The target is methyltransferase type 11 from Nitrososphaerota.

Target sequence: MPALDYWDQYAKDHLTQYNGEMSKFIRDLVVSLRVQSVLEIGCSAGNDLKLFPDEMNVNGIDTSDMAITLAKENLPKFSFKTGNITSIPFGSDSIDLVFTRNLFNYVDVQDIKKAIDELFRVSKKYIFNIELFSENEETINDNPDMHYRNMKKHWLDHRVKIISNVDMHEEIDPKKSRFTLLRKM

Starting binder sequence: MSEEEEDDEEEEELLEQIEDVAEEAAKSEDSEEAAELAESFMETLEEIKDSSPAYRKRFLRVNISVFEDML

Computed backbone of the complex, before any changes:
Amino acid sequence: MPALDYWDQYAKDHLTQYNGEMSKFIRDLVVSLRVQSVLEIGCSAGNDLKLFPDEMNVNGIDTSDMAITLAKENLPKFSFKTGNITSIPFGSDSIDLVFTRNLFNYVDVQDIKKAIDELFRVSKKYIFNIELFSENEETINDNPDMHYRNMKKHWLDHRVKIISNVDMHEEIDPKKSRFTLLRKM
Amino acid sequence: MSEEEEDDEEEEELLEQIEDVAEEAAKSEDSEEAAELAESFMETLEEIKDSSPAYRKRFLRVNISVFEDML
Repeated sequence: MPALDYWDQYAKDHLTQYNGEMSKFIRDLVVSLRVQSVLEIGCSAGNDLKLFPDEMNVNGIDTSDMAITLAKENLPKFSFKTGNITSIPFGSDSIDLVFTRNLFNYVDVQDIKKAIDELFRVSKKYIFNIELFSENEETINDNPDMHYRNMKKHWLDHRVKIISNVDMHEEIDPKKSRFTLLRKM
Repeated sequence: MSEEEEDDEEEEELLEQIEDVAEEAAKSEDSEEAAELAESFMETLEEIKDSSPAYRKRFLRVNISVFEDML
């Protein structure tokens, strides 16, 4: 996992430079699923959440206090907390849909199981992950802080139904991250 | 066949597929939930009508999988 000052700088750099097609897709998907509450883990300054309806219960957590401050300033109608994926400050079965985007690519291998357990615990119905994919989860560009992820494989031990496990189209996500959508059973 | 014609043909096939699977889901034990999802899906589909063909097709494929999950 990169140091906290990396995430602080990331949040500042991406306040206005973010993928609008991805934000739109996430919003359209979540609305079509008829959920009333949503939580993003690793929300940074909140760009993935910008387009959500005002009446929806929208939540985000990030390890960066600076990112959370920025998210609260940009999206004062939604709720943000500093927190970690291995100890999510929400109760069991308390959020209809929980998601991550390019977060598990930075989660250290020894923390993956606990992170998956926490996503499963907090989610009431749906979970999705959008992460750079490879079968073998090797390091990205020899960077020990970044790994490709096979999210479907990490969910096999949990009582879930995999609804979708396909790469994003390059027009929505030039990185072609793997979209994995599941339902808690 | 042009790329535009291929996109239109693929989208029409996906629209037929989701209509079929949503109808089957409406006959399931969760018929009320299926009807509510279909309503939300149709509202969102109208909102994305001006999005690119690739966007619309991706949205359709995910929702087909959501309705199939209800069977």

All structures and changes in binding described here are computed from predicted interfaces, and none is measured.

## Design 1: position 55

The first design mutates tyrosine 55 to valine in the binder's third helix. The tyrosine rests against the target's Lys24, Phe25 and Ile172 and hydrogen-bonds to Asp28 and the backbone of Lys24 and Phe25. The predicted effect is strongly negative, and no reliable binding arrangement emerges. Valine probably lacks both the reach and the hydroxyl this site needs.

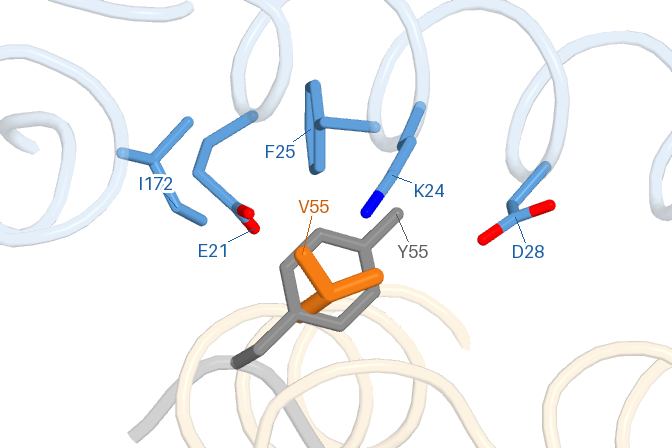
Tyrosine 55 (gray) to valine (orange), with target residues Lys24, Phe25, Asp28 and Ile172 in blue. Throughout, dashed lines are the polar contacts of just the one model drawn; a bond that most other predictions lack is treated as absent in the text.

## Design 2: positions 41 and 59

This design pairs phenylalanine 41 to leucine with phenylalanine 59 to tryptophan. Phe41 only grazes the target's Ser32, while Phe59 lies against Asp28 and Ser32. The modelled interaction gets weaker. Leu41 makes no consistent contact, and Trp59 keeps only Ser32, although the binder's Arg58 gains the target's Val166. The larger ring may fit poorly, but either mutation could be responsible.

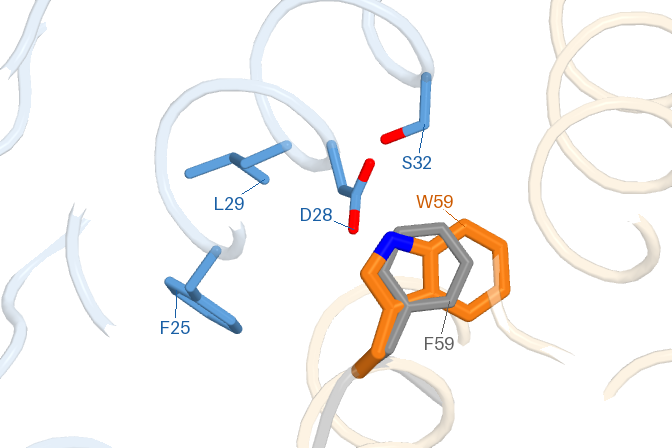
Phenylalanine 59 to tryptophan, near target Asp28 and Ser32.

## Design 3: position 52

In the loop before the binder's third helix, serine 52 to histidine replaces a residue that hydrogen-bonds to the target's Glu171. The design ranks far lower than the template, the best design so far. Histidine touches Glu171 without bonding to it, suggesting that a short hydroxyl better suits this carboxylate.

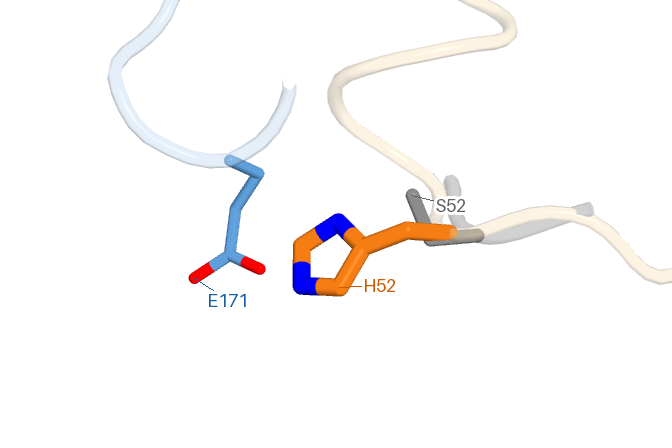
Serine 52 to histidine, beside target Glu171.

## Design 4: position 62

Valine 62 to tyrosine alters a third-helix residue that sits against Phe179, on a target strand. The mutation is predicted to weaken binding greatly. Tyrosine leaves Phe179 and merely brushes the target's Leu29. The binder's Ser40 and Arg58 lose their packing with target Ser32 and Phe25, respectively, while its Phe41 settles against Ser32. The ring seems too large, displacing its neighbours.

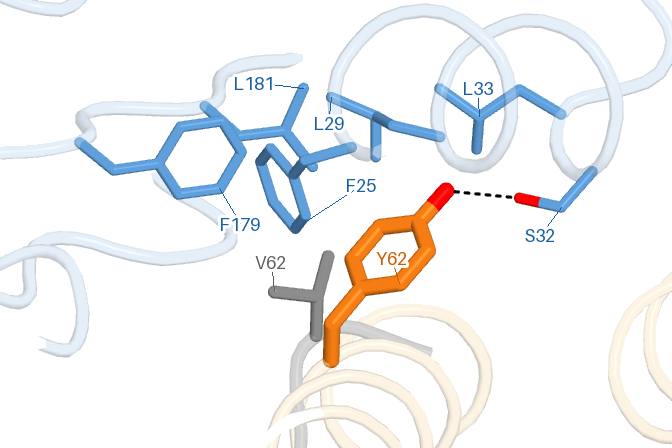
Valine 62 to tyrosine, among target Phe25, Leu29 and Phe179.

## Design 5: position 66

One turn further along, valine 66 to tyrosine changes a residue in contact with the target's Leu33. The result is far inferior by the score, and the binder cannot be placed with confidence. This hydrophobic site probably has little room for a long, polar-tipped side chain.

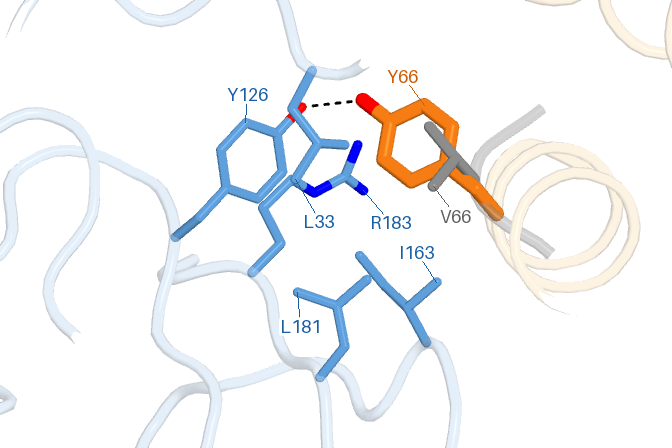
Valine 66 to tyrosine, near target Leu33, Ile163 and Leu181.

## Design 6: position 54

Alanine 54 to serine adds a hydroxyl where the binder's third helix meets the target's loop residues His169 and Glu171. The predicted effect is neutral, and the template keeps alanine. Serine preserves the packing and hydrogen-bonds to His169, a gain perhaps offset by the cost of stripping water from the hydroxyl.

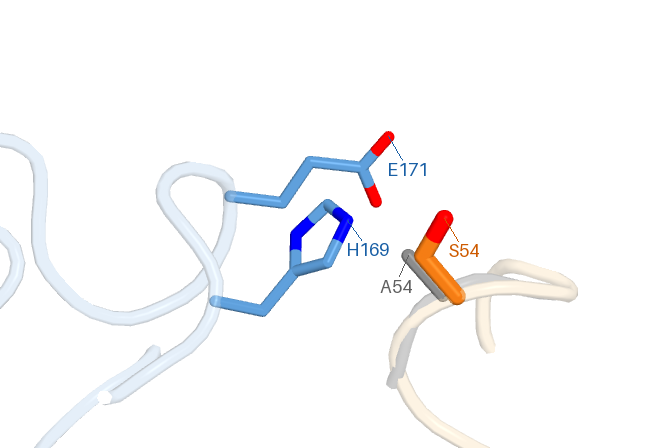
Alanine 54 to serine, with target His169 and Glu171.

## Design 7: position 36

Glutamate 36 to arginine reverses a charge in the binder's second helix, at a residue lying against the target's Arg34. The modelled interaction gets stronger, and this design becomes the template. Arg36 stays against Arg34 despite their like charges, and the binder's Asn63 gains a hydrogen bond to the target's Ser32. That bond may contribute, but local charge does not explain the improvement.

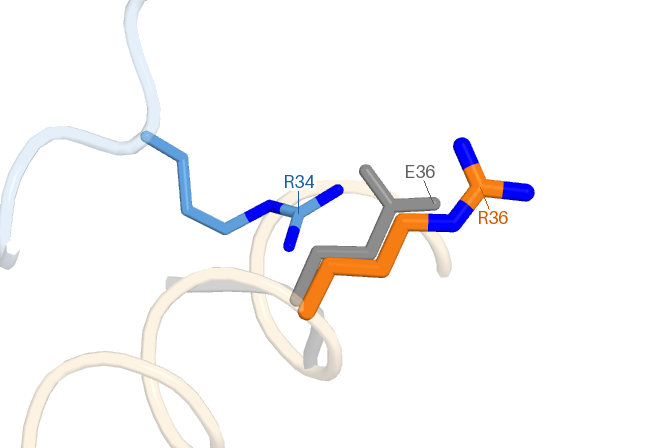
Glutamate 36 to arginine, next to target Arg34.

## Design 8: position 66

Valine 66 to tyrosine is now made on the Arg36 template, where the valine still touches the target's Leu33. Again the design ranks far lower and has no dependable placement. The same result in both backgrounds supports a local limit on size.

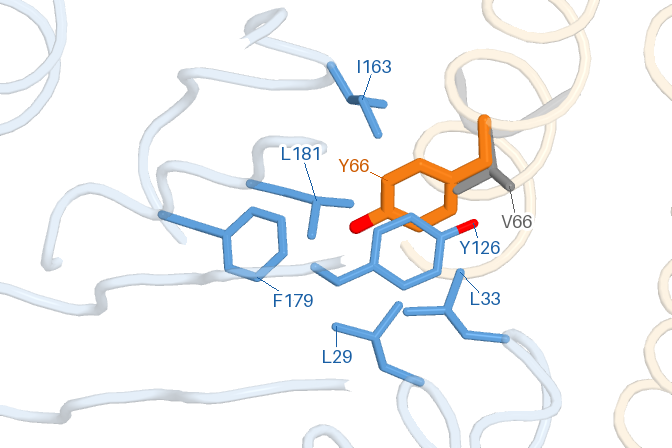
Valine 66 to tyrosine, overlaid on the template's pose near target Leu33, Ile163 and Phe179.

## Design 9: positions 37 and 59

Leucine 37 to tryptophan accompanies phenylalanine 59 to asparagine. Leu37 nestles against the target's Leu33 and Arg34, and Phe59 covers Asp28 and Ser32. The pair is predicted to weaken binding sharply, leaving the complex uncertain. Crowding at position 37, lost aromatic surface at 59, or both could account for this.

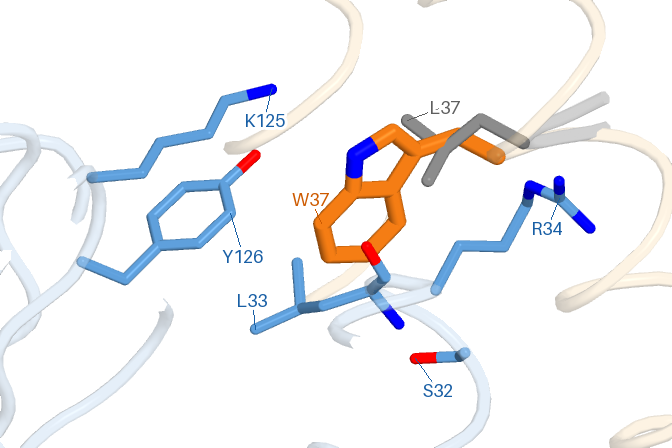
Leucine 37 to tryptophan, overlaid on the template's pose near target Leu33 and Arg34.

## Design 10: positions 40 and 69

This design combines serine 40 to asparagine with aspartate 69 to asparagine. Ser40 touches the target's Ser32 and Arg34 and hydrogen-bonds to the Val31 backbone; Asp69 forms salt bridges with Lys161 and Arg183 beside Ile163. The modelled interaction gets much weaker. Asn40 retains the serine's contacts, whereas Asn69 offers hydrogen bonds in place of the salt bridges. The binder's Leu37 also loses target Arg34, and its Asn63 loses Ser32. The missing charge is a plausible cause, though neither mutation is tested alone.

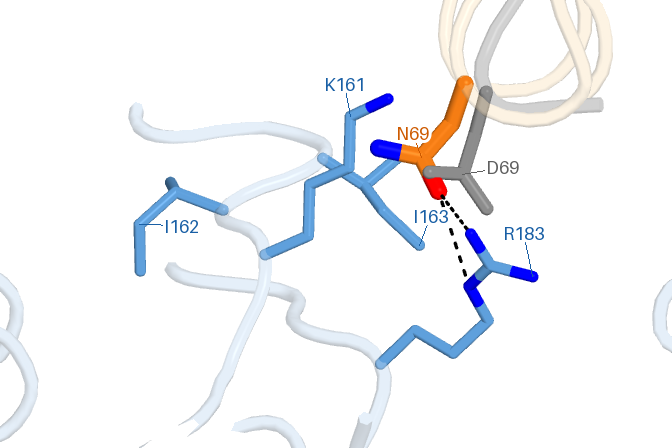
Aspartate 69 to asparagine, with target Lys161, Ile163 and Arg183.

## Design 11: position 55

Tyrosine 55 to glutamate puts an acid in place of the ring that spans the target's Lys24, Phe25, Asp28 and Ile172. The design is far inferior by the score, with no trustworthy docking. Like valine, glutamate lacks the ring and hydroxyl, and it may also repel Asp28.

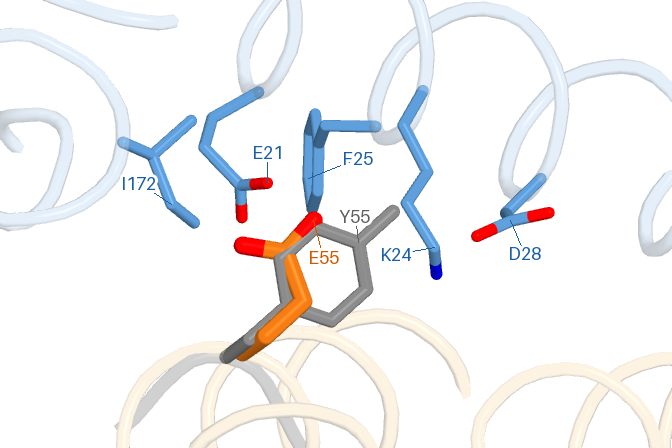
Tyrosine 55 to glutamate, overlaid on the template's pose near target Lys24, Phe25 and Asp28.

## Design 12: position 54

Alanine 54 to glutamine lengthens the side chain facing the target's His169 and Glu171. The predicted effect is strongly negative, and the binder's position becomes uncertain. Since serine is tolerated here, size is a likelier obstacle than polarity.

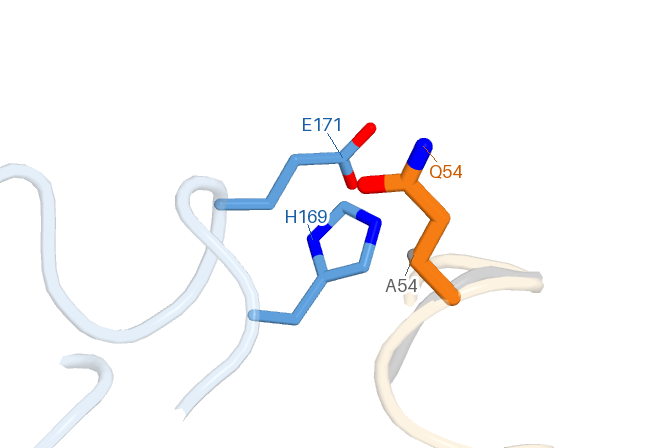
Alanine 54 to glutamine, overlaid on the template's pose beside target His169 and Glu171.

## Design 13: position 63

Asparagine 63 to aspartate changes the third-helix residue that hydrogen-bonds to the target's Ser32. This design ranks far lower and yields no credible complex. The shape hardly changes, so the likely cause is an added charge within the interface or the loss of the amide's hydrogen-bond donor.

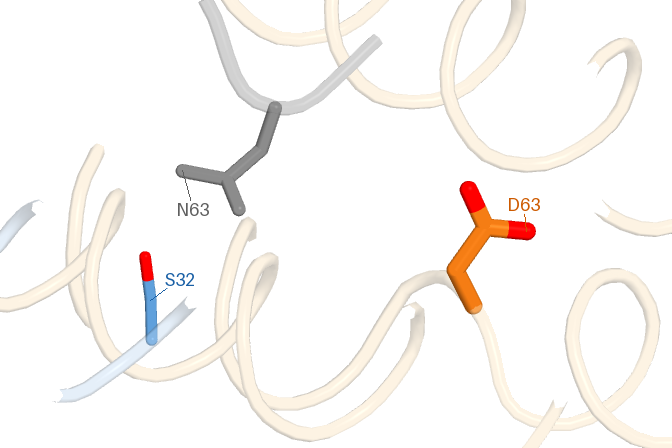
Asparagine 63 to aspartate, overlaid on the template's pose beside target Ser32.

## Design 14: position 58

Arginine 58 to glutamine shortens and neutralizes a third-helix residue resting on the target's Phe25 and Ile172. The mutation is predicted to strengthen binding and joins Arg36 in the template. Glutamine keeps those contacts, adds the target's Met168 and hydrogen-bonds to the His169 backbone, although the binder's Asn63 loses its bond to Ser32. A neutral amide may better suit this site, where nonpolar side chains border accessible backbone.

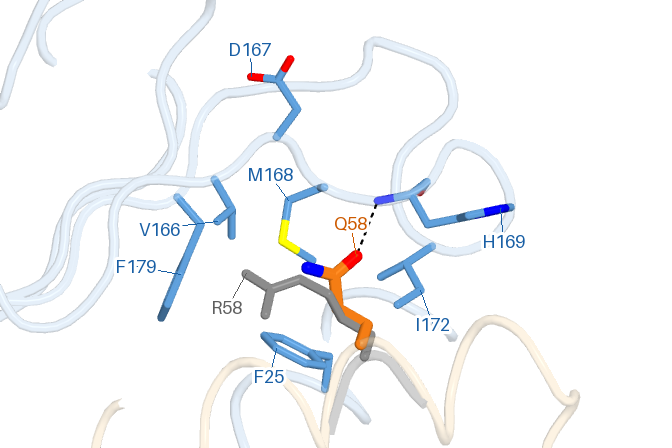
Arginine 58 to glutamine, among target Phe25, Met168, His169 and Ile172.

## Design 15: position 48

Isoleucine 48 to tyrosine enlarges a second-helix residue that only skims the target's Lys24 and Asp28. The modelled interaction gets much weaker. Tyrosine lies against Asp28 and hydrogen-bonds to it, but the binder's Glu33, Arg36 and Leu37 lose contact with target Lys125, Arg34 and Leu33, respectively. The binder's Glu3 and Asp7 also approach the target's like-charged Glu171. The ring appears to tilt the binder, trading distant contacts for a local gain.

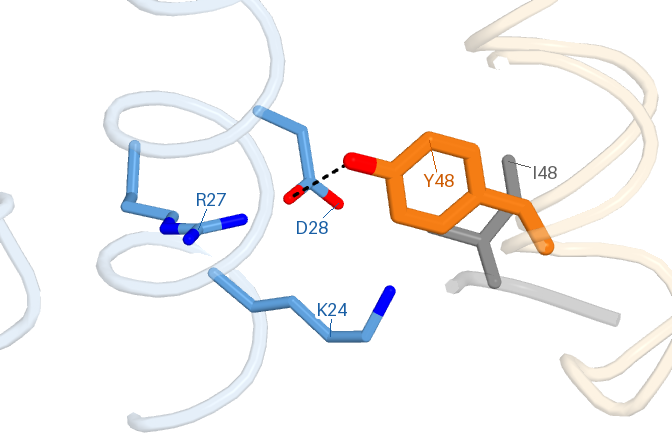
Isoleucine 48 to tyrosine, near target Lys24, Arg27 and Asp28.

## Design 16: positions 51 and 52

Serine 51 to glycine is combined with serine 52 to glutamine. These binder loop residues hydrogen-bond to the target's Lys24 and Glu171, respectively. The design is inferior by the score. Gly51 has no lasting contact and Gln52 scarcely reaches Glu171. The lost bonds probably matter, as with histidine at 52, but their shares cannot be separated.

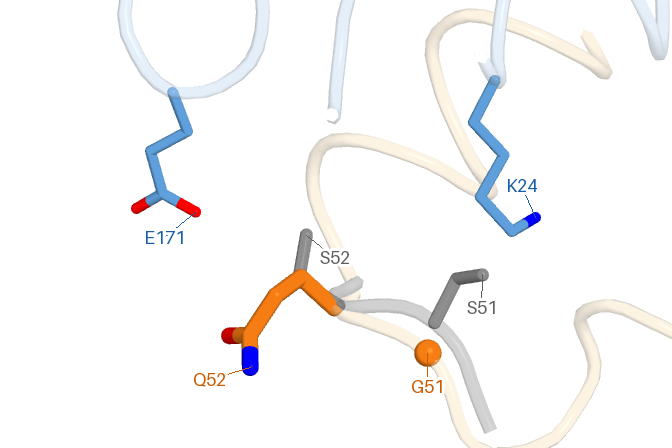
Serine 51 to glycine and serine 52 to glutamine, with target Lys24 and Glu171.

## Design 17: positions 31 and 44

In the binder's second helix, serine 31 to glycine accompanies threonine 44 to valine. Ser31 has no regular target contact, while Thr44 touches the target's Asp28. The predicted effect is positive, and both mutations enter the template. Gly31 stays clear of the interface, while Val44 contacts target Asp28, Val31 and Ser32. The binder's Ser40 trades its hydrogen bond to the Val31 backbone for one to Arg34. A methyl in place of threonine's hydroxyl plausibly improves packing, though the glycine may also contribute.

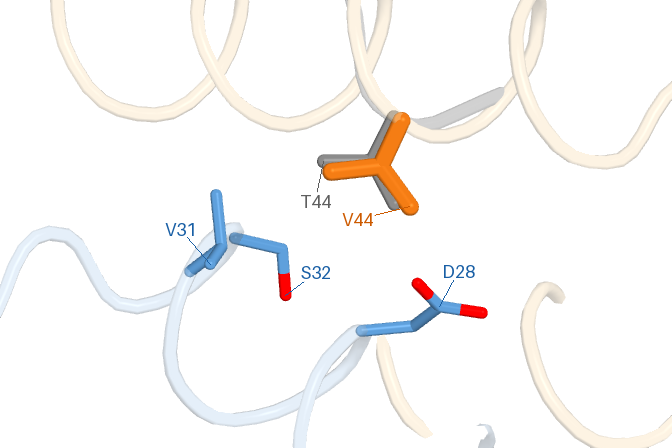
Threonine 44 to valine, against target Asp28, Val31 and Ser32.

## What the predictions favor

Design 17 is the best overall, carrying Gly31, Arg36, Val44 and Gln58. It ranks far higher than the starting binder, and its interface is confidently predicted.

Final binder sequence: MSEEEEDDEEEEELLEQIEDVAEEAAKSEDGEEAARLAESFMEVLEEIKDSSPAYRKQFLRVNISVFEDML

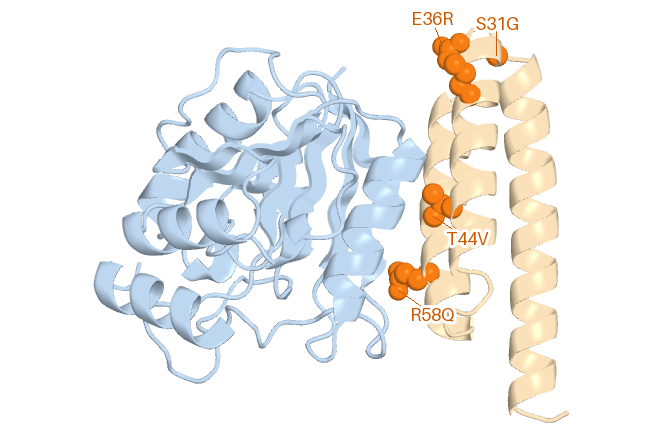
The final complex, with the target pale blue, the binder pale orange and the mutated side chains as orange spheres.

Along the target helix from Lys24 to Leu33, the predictions favor the binder's Tyr55, which supplies both a ring and a hydroxyl. They also favor compact hydrophobic residues: Val62 against target Phe179, Val66 against Leu33 and, less certainly, Val44 against Val31. The binder's Leu37 and Phe59 add packing, although neither is varied alone.

The target's loop from Met168 to Ile172 appears to prefer glutamine at binder position 58, alanine or serine at 54, and serine at 52. Position 63 favors asparagine over aspartate opposite the target's Ser32. An acid at 69 is probably worth keeping for target Lys161 and Arg183, while arginine at 36 is favored for unclear reasons.

The changes to avoid are added bulk at binder positions 48, 52, 54, 62 and 66, a negative charge at 63, and loss of the tyrosine at 55. On this target, the predictions favor close-fitting side chains that leave the surrounding contacts largely intact.